Engineer: The target is a DUF4224 domain-containing protein from Alcanivorax: MTSMRFLTEAELEHLTGYRAPSCQRRELLTMGIRFFTRPKDGHPVVLHEDVAATQKKSTKGREPAWQKAS

The starting antibody Fv, numbered sequentially along each chain, is: VH: QVQLVQSGGEVKKPGASVKVSCKASGYTFTDHGISWVRQAPGQGLEWMGWILPILNAAKYAQKVQGRVSMTIDTHTSTANMELRSLRSDDTAVYYCAKGPKVSDPSKRGDALDVWGQGTTVTVSS VL: DVVMTQSPLSLPVTLGQPASISCRSSQSLLYEGVGDLLSWFQQRPGQSPRRLIYKASNRASGVPDRFSGSGSGTDFTLKISRVEAEDVGVYYCMQDVRYPYTFGGGTKVEIK

Folding the sequences together gives this model.
């Protein structure tokens, strides 16, 4: 039986290029990667399989173009 | 014992594509990212992006975004870089290089410790 | 992009004498809790780059102790305490704190 695997903080920092939770969430949205938000501190929680599932559609590796609007 | 061995040099015409392979040995392939770095004749080093095998995800430098694809084959421990719509200014030696263990925070900053031998790509009409 | 500026561009040195190469970044390279994410590479003529220093001051495995790195934040230095003939080549600094990873323009070390 295969266990679900979440990205570590280090993996998430490499994937998004950011350490700050709000920046990480913004980049994940730009990449089209599904995530859940920890209520306590806003850190995104990402399943390993969700990165693989969206890889073909999102390959952005630069600074986000978006500014916070809300 | 850690070794990255690249495919042979290529001569291409403008508009064509090139695929450079990089076979890794001597370490756990999926634990580390693979960067691609190029060097035009007489010029410095330019990072093109990297692929993170454990995440099956790639980051590309903006200059090559849209023209590059980085992929892996975990069965053969091989990373591939394809550059499409080649231009004369893509003439360069292309290197692969091993990155840090992605899941280990203590390895942040331990980048590009082992390099392949380089693959010369010449784009001329 | 983080701009990495090296000086000098060309550094002729006498065998046995010290050499010093400067690298300045347009942004701090400090990664909190880890250190400064600055590496130094040597490229001998006709060869692939070889990593000398990582995290500003850590010598890579197999690198002679005549090579040392120092600095923090935005100002970094690579020193060779006594230059040997095999040290001829081009030296590059690189940051990996933000994408895209960027290199300095290089410093060519030659023996006089």
């Amino acid at each position: 039986m295969t266990s679900m695997r979440f990205l570590t903080e280090a993996e998430l920092e490499h994937l998004t290029g950011y350490r700050a939770p709000s920046c990480q969430r913004r980049e994940l949205l730009t990449m089209g990667i599904r995530f859940f938000t920890r209520p306590k501190d806003g850190h995104p929680v990402v399943l390993h399989e969700d990165v693989a599932a969206t890889q073909k559609k999102s390959t952005k590796g630069r600074e986000p173009a978006w500014q916070k609007a809300s | 014992q850690v070794q990255l061995v690249q495919s042979g040099g290529e001569v291409k015409k403008p508009g064509a594509s090139v695929k450079v392979s990089c076979k890794a040995s001597g370490y756990t392939f999926t634990d580390h990212g693979i960067s691609w770095v190029r060097q035009a004749p007489g010029q410095g080093l330019e990072w093109m992006g990297w692929i993170l095998p454990i995440l099956n995800a790639a980051k590309y430098a903006q200059k090559v975004q849209g023209r590059v694809s980085m992929t892996i084959d975990t069965h053969t421990s091989t990373a591939n870089m394809e550059l499409r719509s080649l231009r004369s200014d893509d003439t360069a030696v292309y290197y692969c290089a091993k990155g840090p263990k992605v899941s280990d925070p203590s390895k942040r900053g331990d980048a590009l410790d082992v390099w392949g031998q380089g693959t010369t790509v010449t784009v001329s009409s | 992009d983080v701009v990495m500026t090296q000086s000098p561009l060309s550094l002729p040195v006498t065998l046995g004498q010290p050499a010093s190469i400067s690298c300045r970044s347009s942004q701090s390279l400090l990664y909190e809790g880890v250190g400064d994410l600055l590496s130094w590479f040597q490229q001998r003529p006709g060869q692939s780059p070889r990593r000398l220093i990582y995290k500003a001051s850590n010598r890579a495995s197999g690198v002679p102790d005549r090579f040392s790195g120092s600095g923090s934040g935005t100002d970094f230095t690579l020193k060779i305490s006594r230059v040997e003939a095999e040290d001829v080549g081009v030296y590059y600094c690189m940051q990996d704190v933000r994408y895209p990873y960027t290199f300095g323009g290089g410093t060519k070390v030659e023996i006089k």

Analyst: All structures and binding outcomes here are computed predictions, not measurements.

Engineer: The first candidate pairs VH Ser103Ile in CDR-H3 with VL Arg98Gln in CDR-L3. The serine rests against the target's Glu11, the arginine against its Tyr18. What happens?

Analyst: Predicted binding is greatly reduced. No reliable pose emerges, and either swap could be responsible.

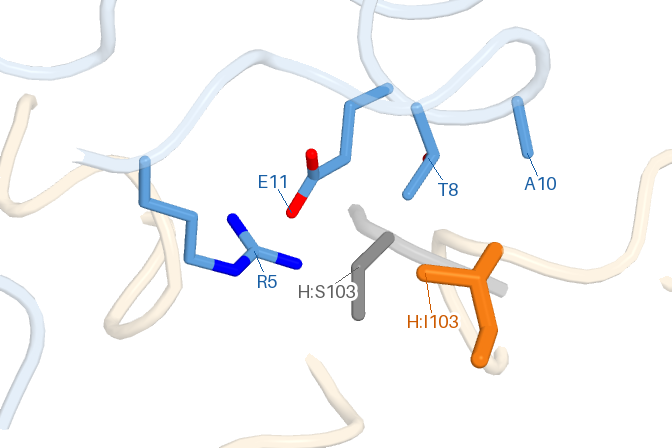
VH Ser103Ile near the target's Thr8, Ala10 and Glu11, with the old side chain gray, the new one orange and target residues blue. Only one of the repeated predictions is pictured each time, with dashes for its possible hydrogen bonds; some don't hold up in repeat predictions, and the text doesn't count them.

Engineer: What about VH Lys59Ser in CDR-H2? The lysine forms a salt bridge with the target's Glu27, touches Leu15 and hydrogen-bonds to its backbone.

Analyst: Predicted binding is sharply reduced, with no dependable placement. Serine probably lacks the reach and charge for this site.

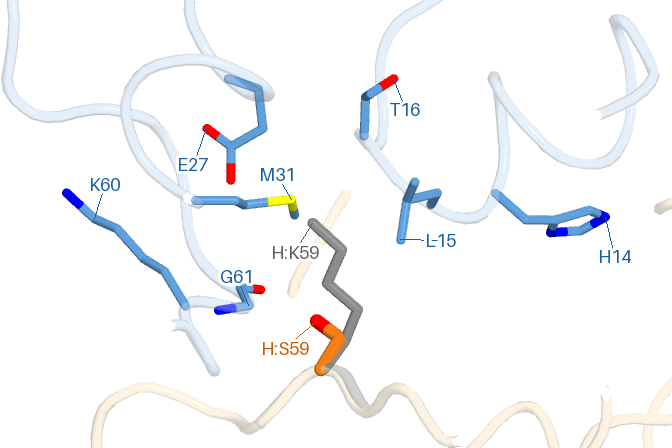
VH Lys59Ser laid onto the parent's pose, near the target's Leu15, Glu27 and Met31.

Engineer: Next come VH Ile54Ser, Lys101Arg and Pro105Arg. Ile54's backbone bonds to the target's His48, Lys101 has no lasting contact, and Pro105 touches the target's Ala10.

Analyst: Predicted binding is improved, making this the parent sequence. The pose shifts, Ser54 keeps the backbone bond, and Arg101 stays unengaged. Arg105 forms salt bridges with the target's Glu9 and Glu13, despite its positive Arg19 nearby. That pairing plausibly helps, though no swap is isolated.

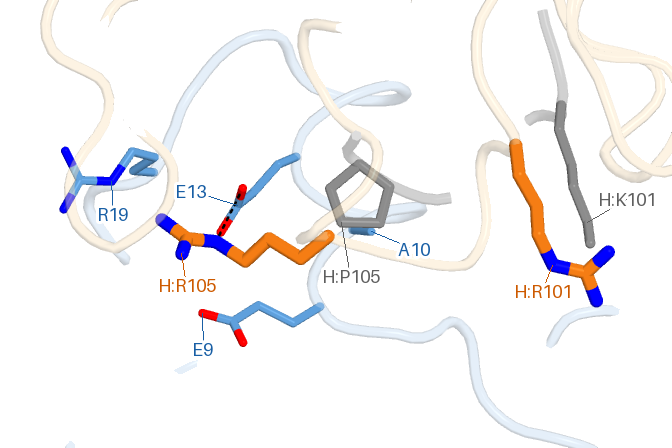
VH Pro105Arg and Lys101Arg, with the target's Glu9, Ala10, Glu13 and Arg19.

Engineer: And VH Arg108Leu, where the CDR-H3 arginine lies against the target's His14?

Analyst: That leaves predicted binding reduced. Leucine still touches His14 in a shifted pose, so greasy contact alone seems insufficient here.

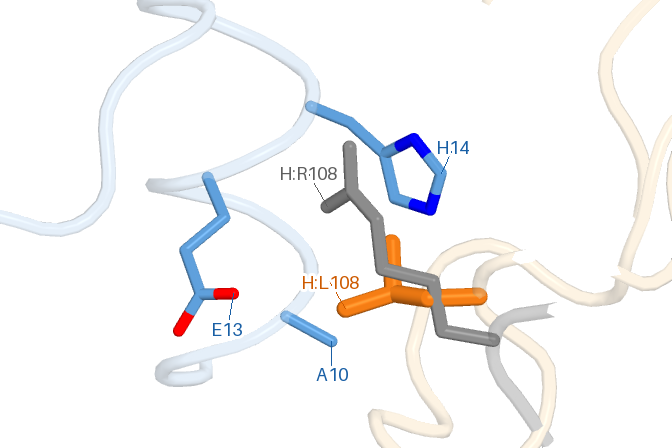
VH Arg108Leu beside the target's Glu13 and His14.

Engineer: Consider VH Asn56Gly with VL Glu32Asp. The asparagine grazes the target's Gln55, and the CDR-L1 glutamate pairs with its Arg19.

Analyst: Predicted binding is improved, and both swaps enter the parent sequence. Asp32 keeps the salt bridge and also nestles against Arg19. Gly56 remains peripheral, but VH Ala57 now meets Gln55. The shorter acid or a more pliable CDR-H2 could explain the gain.

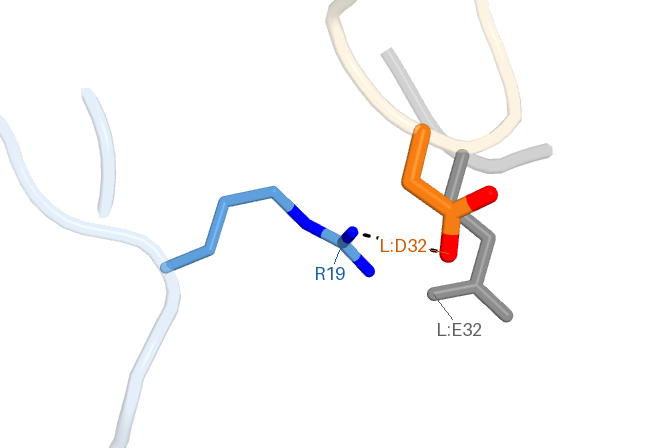
VL Glu32Asp with the target's Arg19.

Engineer: How does VH Ala58Gly fare? That CDR-H2 alanine only brushes the target's Gln55.

Analyst: Here predicted binding is reduced. Glycine skims the target's Met31 and Trp66, while VH Leu52 loses its contact with His14 and VH Lys59 its bond to Leu15. Extra flexibility may unsettle the loop.

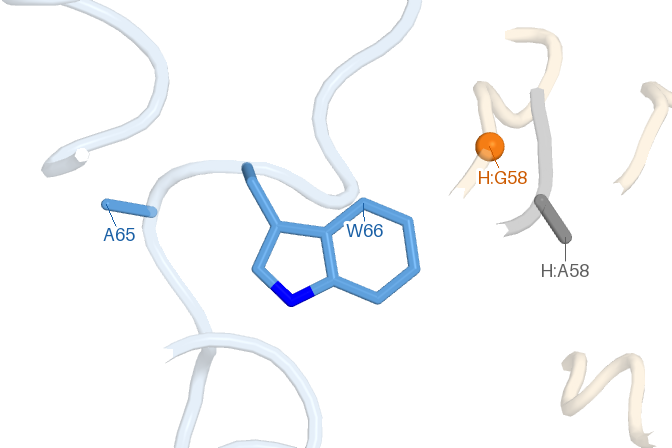
VH Ala58Gly near the target's Ala65 and Trp66.

Engineer: Suppose VH Arg105Glu reverses the charge that pairs with the target's Glu9 and Glu13 and sits near its Arg19.

Analyst: Predicted binding is reduced. Glutamate bridges to Arg19 but faces the like-charged Glu13, and VL Asp32 loses its own bridge to Arg19. Position 105 apparently does better serving the target's acids.

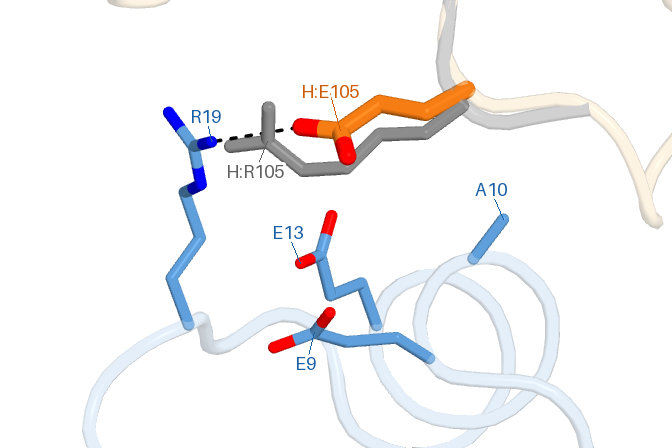
VH Arg105Glu among the target's Glu9, Glu13 and Arg19.

Engineer: Take VH Leu55Ala, Asp104Met and Arg105Asn together. Leu55 sits against the target's Leu7, Glu11 and Leu15, Asp104 grazes Ala10, and Arg105 pairs with the two glutamates.

Analyst: Predicted binding is heavily reduced, and the pose is uncertain. Losing both hydrophobic bulk and a positive charge is a likely cause, but the effects cannot be separated.

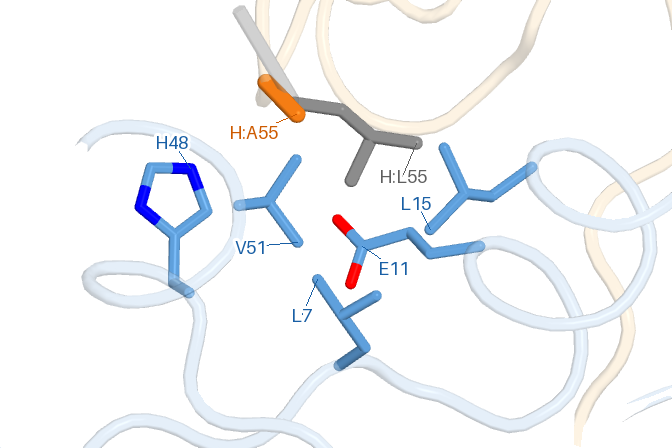
VH Leu55Ala facing the target's Leu7, Glu11 and Leu15.

Engineer: What of VH Arg108Gln with VL Asp32Leu and Tyr99Phe? Arg108 hydrogen-bonds to the target's His14, and Asp32 pairs with Arg19. Tyr99, in CDR-L3, touches His14 and Gly17 and bonds to the His14 backbone.

Analyst: The trio leaves predicted binding far reduced, without a trustworthy pose. Two charges and a hydroxyl vanish together, so any of those polar groups might matter.

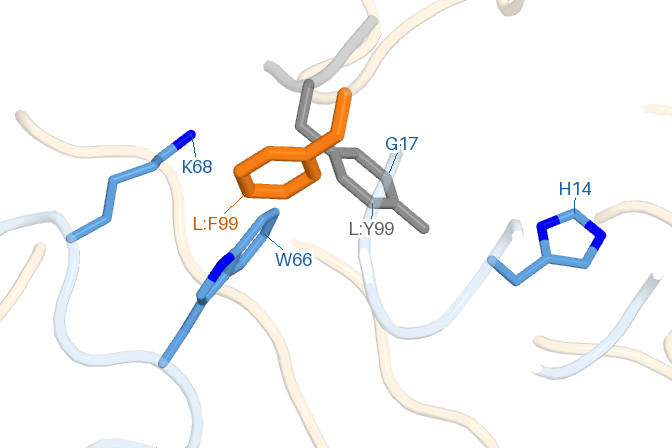
VL Tyr99Phe laid onto the parent's pose, near the target's His14 and Gly17.

Engineer: And VL Pro100Glu, at a CDR-L3 position with no persistent target contact?

Analyst: Predicted binding is essentially unchanged, so the parent sequence stays. Glutamate finds no steady partner either. The pose shifts, and gains and losses elsewhere seem to cancel.

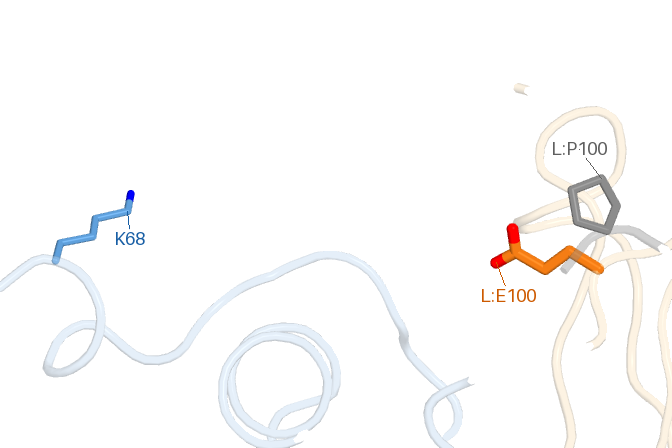
VL Pro100Glu with the target's Lys68.

Engineer: What does VL Tyr99Gly do at the tyrosine that bonds to the target's His14 backbone and covers His14 and Gly17?

Analyst: Predicted binding is drastically reduced, and no convincing pose remains. This swap stands alone, suggesting the tyrosine is an anchor, although glycine may also loosen the loop.

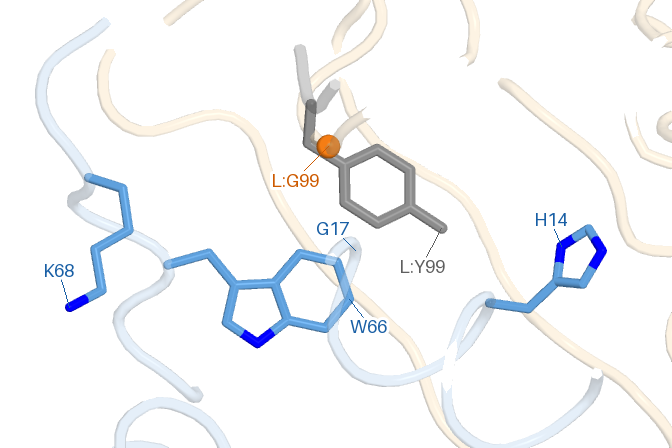
VL Tyr99Gly near the target's His14 and Gly17.

Engineer: Next is VH Ser54Tyr. The serine holds the target's His48 through a backbone hydrogen bond.

Analyst: Predicted binding is greatly reduced. Tyrosine keeps that bond, adds one to the target's Arg5 and presses on Glu11. However, VH Leu55 and Val102 lose Glu11, and VH Arg105 loses its Glu9 bridge. The ring probably crowds out more useful contacts.

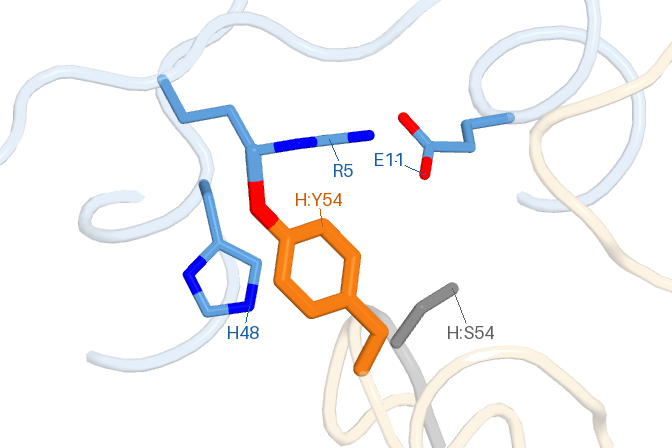
VH Ser54Tyr among the target's Arg5, Glu11 and His48.

Engineer: How about VH Leu55Arg and Ser103Glu with VL Tyr99Arg? Leu55 covers the target's Leu7, Glu11 and Leu15, Ser103 touches Glu11, and Tyr99 holds His14 and Gly17.

Analyst: Together they leave predicted binding severely reduced. In a shifted pose, Arg55 bridges to Glu11 but gives up Leu15, and Glu103 sits near the like-charged Glu11. Arg99 keeps the backbone bond without the ring's packing. The new polar contacts seemingly cannot offset the repulsion and lost packing.

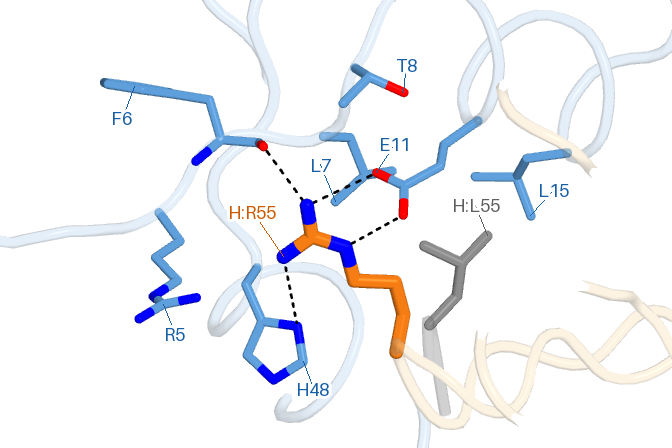
VH Leu55Arg with the target's Leu7, Glu11, Leu15 and His48.

Engineer: What about VH Ala58Thr, at the alanine that brushes the target's Gln55?

Analyst: Predicted binding is improved, and this becomes the parent sequence. Threonine hydrogen-bonds to Gln55. The pose shifts, moving VH Trp50 from the target's His14 to Leu15 and bringing VH Pro100 onto His14. Given the glycine result, a small polar side chain that steadies the loop seems to suit this spot.

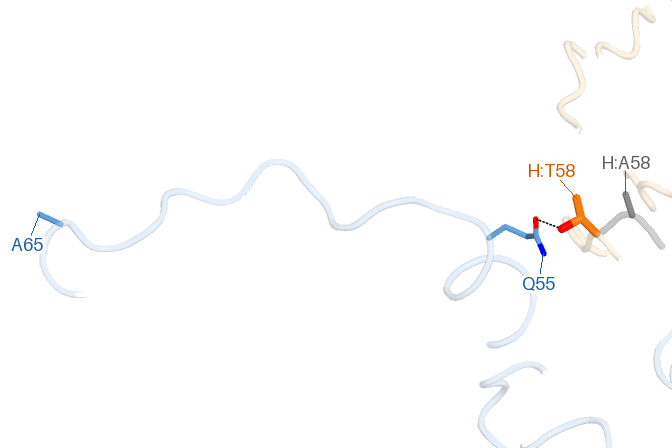
VH Ala58Thr near the target's Gln55 and Ala65.

Engineer: Now take VH Gly56Asn, Ala57Val and Val102Ile. The first two residues lightly touch the target around Val51 and Gln55, while Val102 rests on Glu11 and His14.

Analyst: With these, predicted binding is reduced. Asn56 only grazes Gln55, Val57 meets Leu15 and Gln55, and Ile102 keeps His14 while bonding backbone to backbone with Glu11. VH Thr58 loses its Gln55 bond, so the added bulk may disturb CDR-H2.

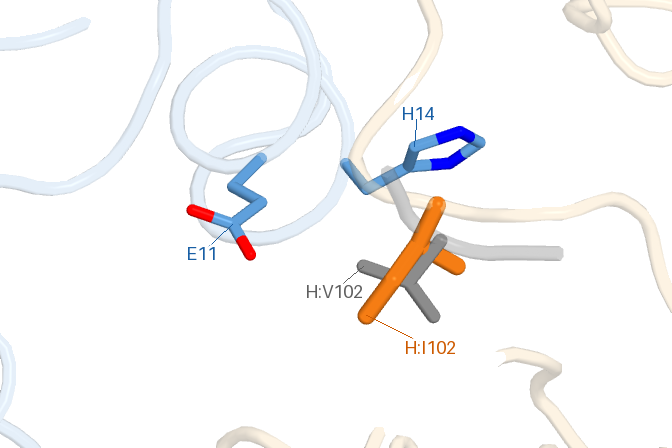
VH Val102Ile beside the target's Glu11 and His14.

Engineer: And VH Leu52Phe with Ser54Ile, both in CDR-H2? Leu52 touches the target's His14, and Ser54 has its backbone bond to His48.

Analyst: Predicted binding is strongly reduced. Phe52 spreads over Glu11, His14 and Leu15, while Ile54 touches His48 without the bond, and VH Leu55 loses Glu11. Isoleucine made that bond in the starting design, so the combination may be what crowds the loop.

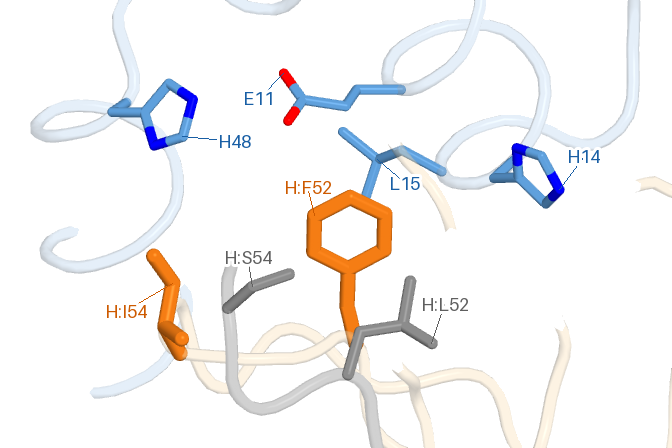
VH Leu52Phe and Ser54Ile with the target's Glu11, His14, Leu15 and His48.

Engineer: Consider VH Lys107Ser in CDR-H3, VL Ala56Val in CDR-L2 and VL Val97Ile in CDR-L3. Only Val97 has even a faint regular contact, with the target's Gly17.

Analyst: Predicted binding is improved, and all three carry forward. Ser107 hydrogen-bonds to the target's His14, as do the backbones of VH Arg101 and Asp104. Val56 stays unengaged and Ile97 still skims Gly17. A closer CDR-H3 fit around His14 is the likeliest reason, though serine is not tested alone.

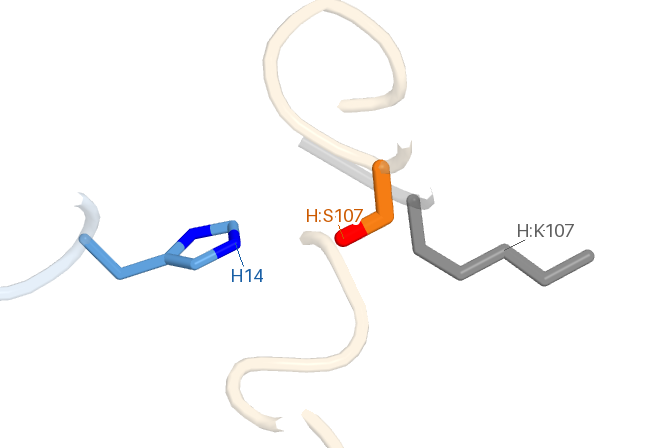
VH Lys107Ser with the target's His14.

Engineer: Which design comes out best overall?

Analyst: That last candidate, with a confidently modelled interface and predicted binding greatly improved over the start: VH: QVQLVQSGGEVKKPGASVKVSCKASGYTFTDHGISWVRQAPGQGLEWMGWILPSLGATKYAQKVQGRVSMTIDTHTSTANMELRSLRSDDTAVYYCAKGPRVSDRSSRGDALDVWGQGTTVTVSS VL: DVVMTQSPLSLPVTLGQPASISCRSSQSLLYDGVGDLLSWFQQRPGQSPRRLIYKVSNRASGVPDRFSGSGSGTDFTLKISRVEAEDVGVYYCMQDIRYPYTFGGGTKVEIK

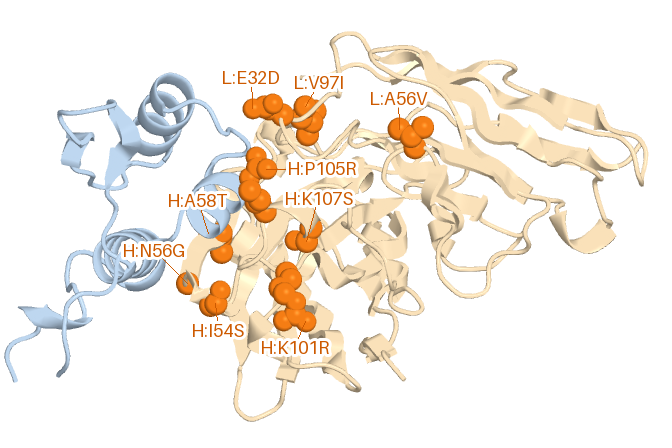
The final complex, with the target pale blue, the binder pale orange and side chains that differ from the start as orange spheres.

Engineer: So what does this target want from a binder?

Analyst: The predictions favor a grip centered on the target's helical His14, with VL Tyr99 against it and CDR-H3 supplying packing and hydrogen bonds, including from a small polar VH Ser107. They favor arginine over leucine at VH 108, and hydrophobic VH Trp50 and Leu55 on the target's Leu15, with Leu55 also covering Leu7.

Around that center, they favor matched charges: VH Lys59 for the target's Glu27, VH Arg105 for Glu13, and VL Asp32 for Arg19. CDR-H2 does best with compact residues, namely Ser54 by the target's His48, Gly56, and Thr58 bonding to Gln55.

They disfavor stripping the side chains from VH Lys59 or VL Tyr99, glycine at VH 58, acids facing the target's glutamates, and bulk at VH 54, where new contacts appear to displace better ones.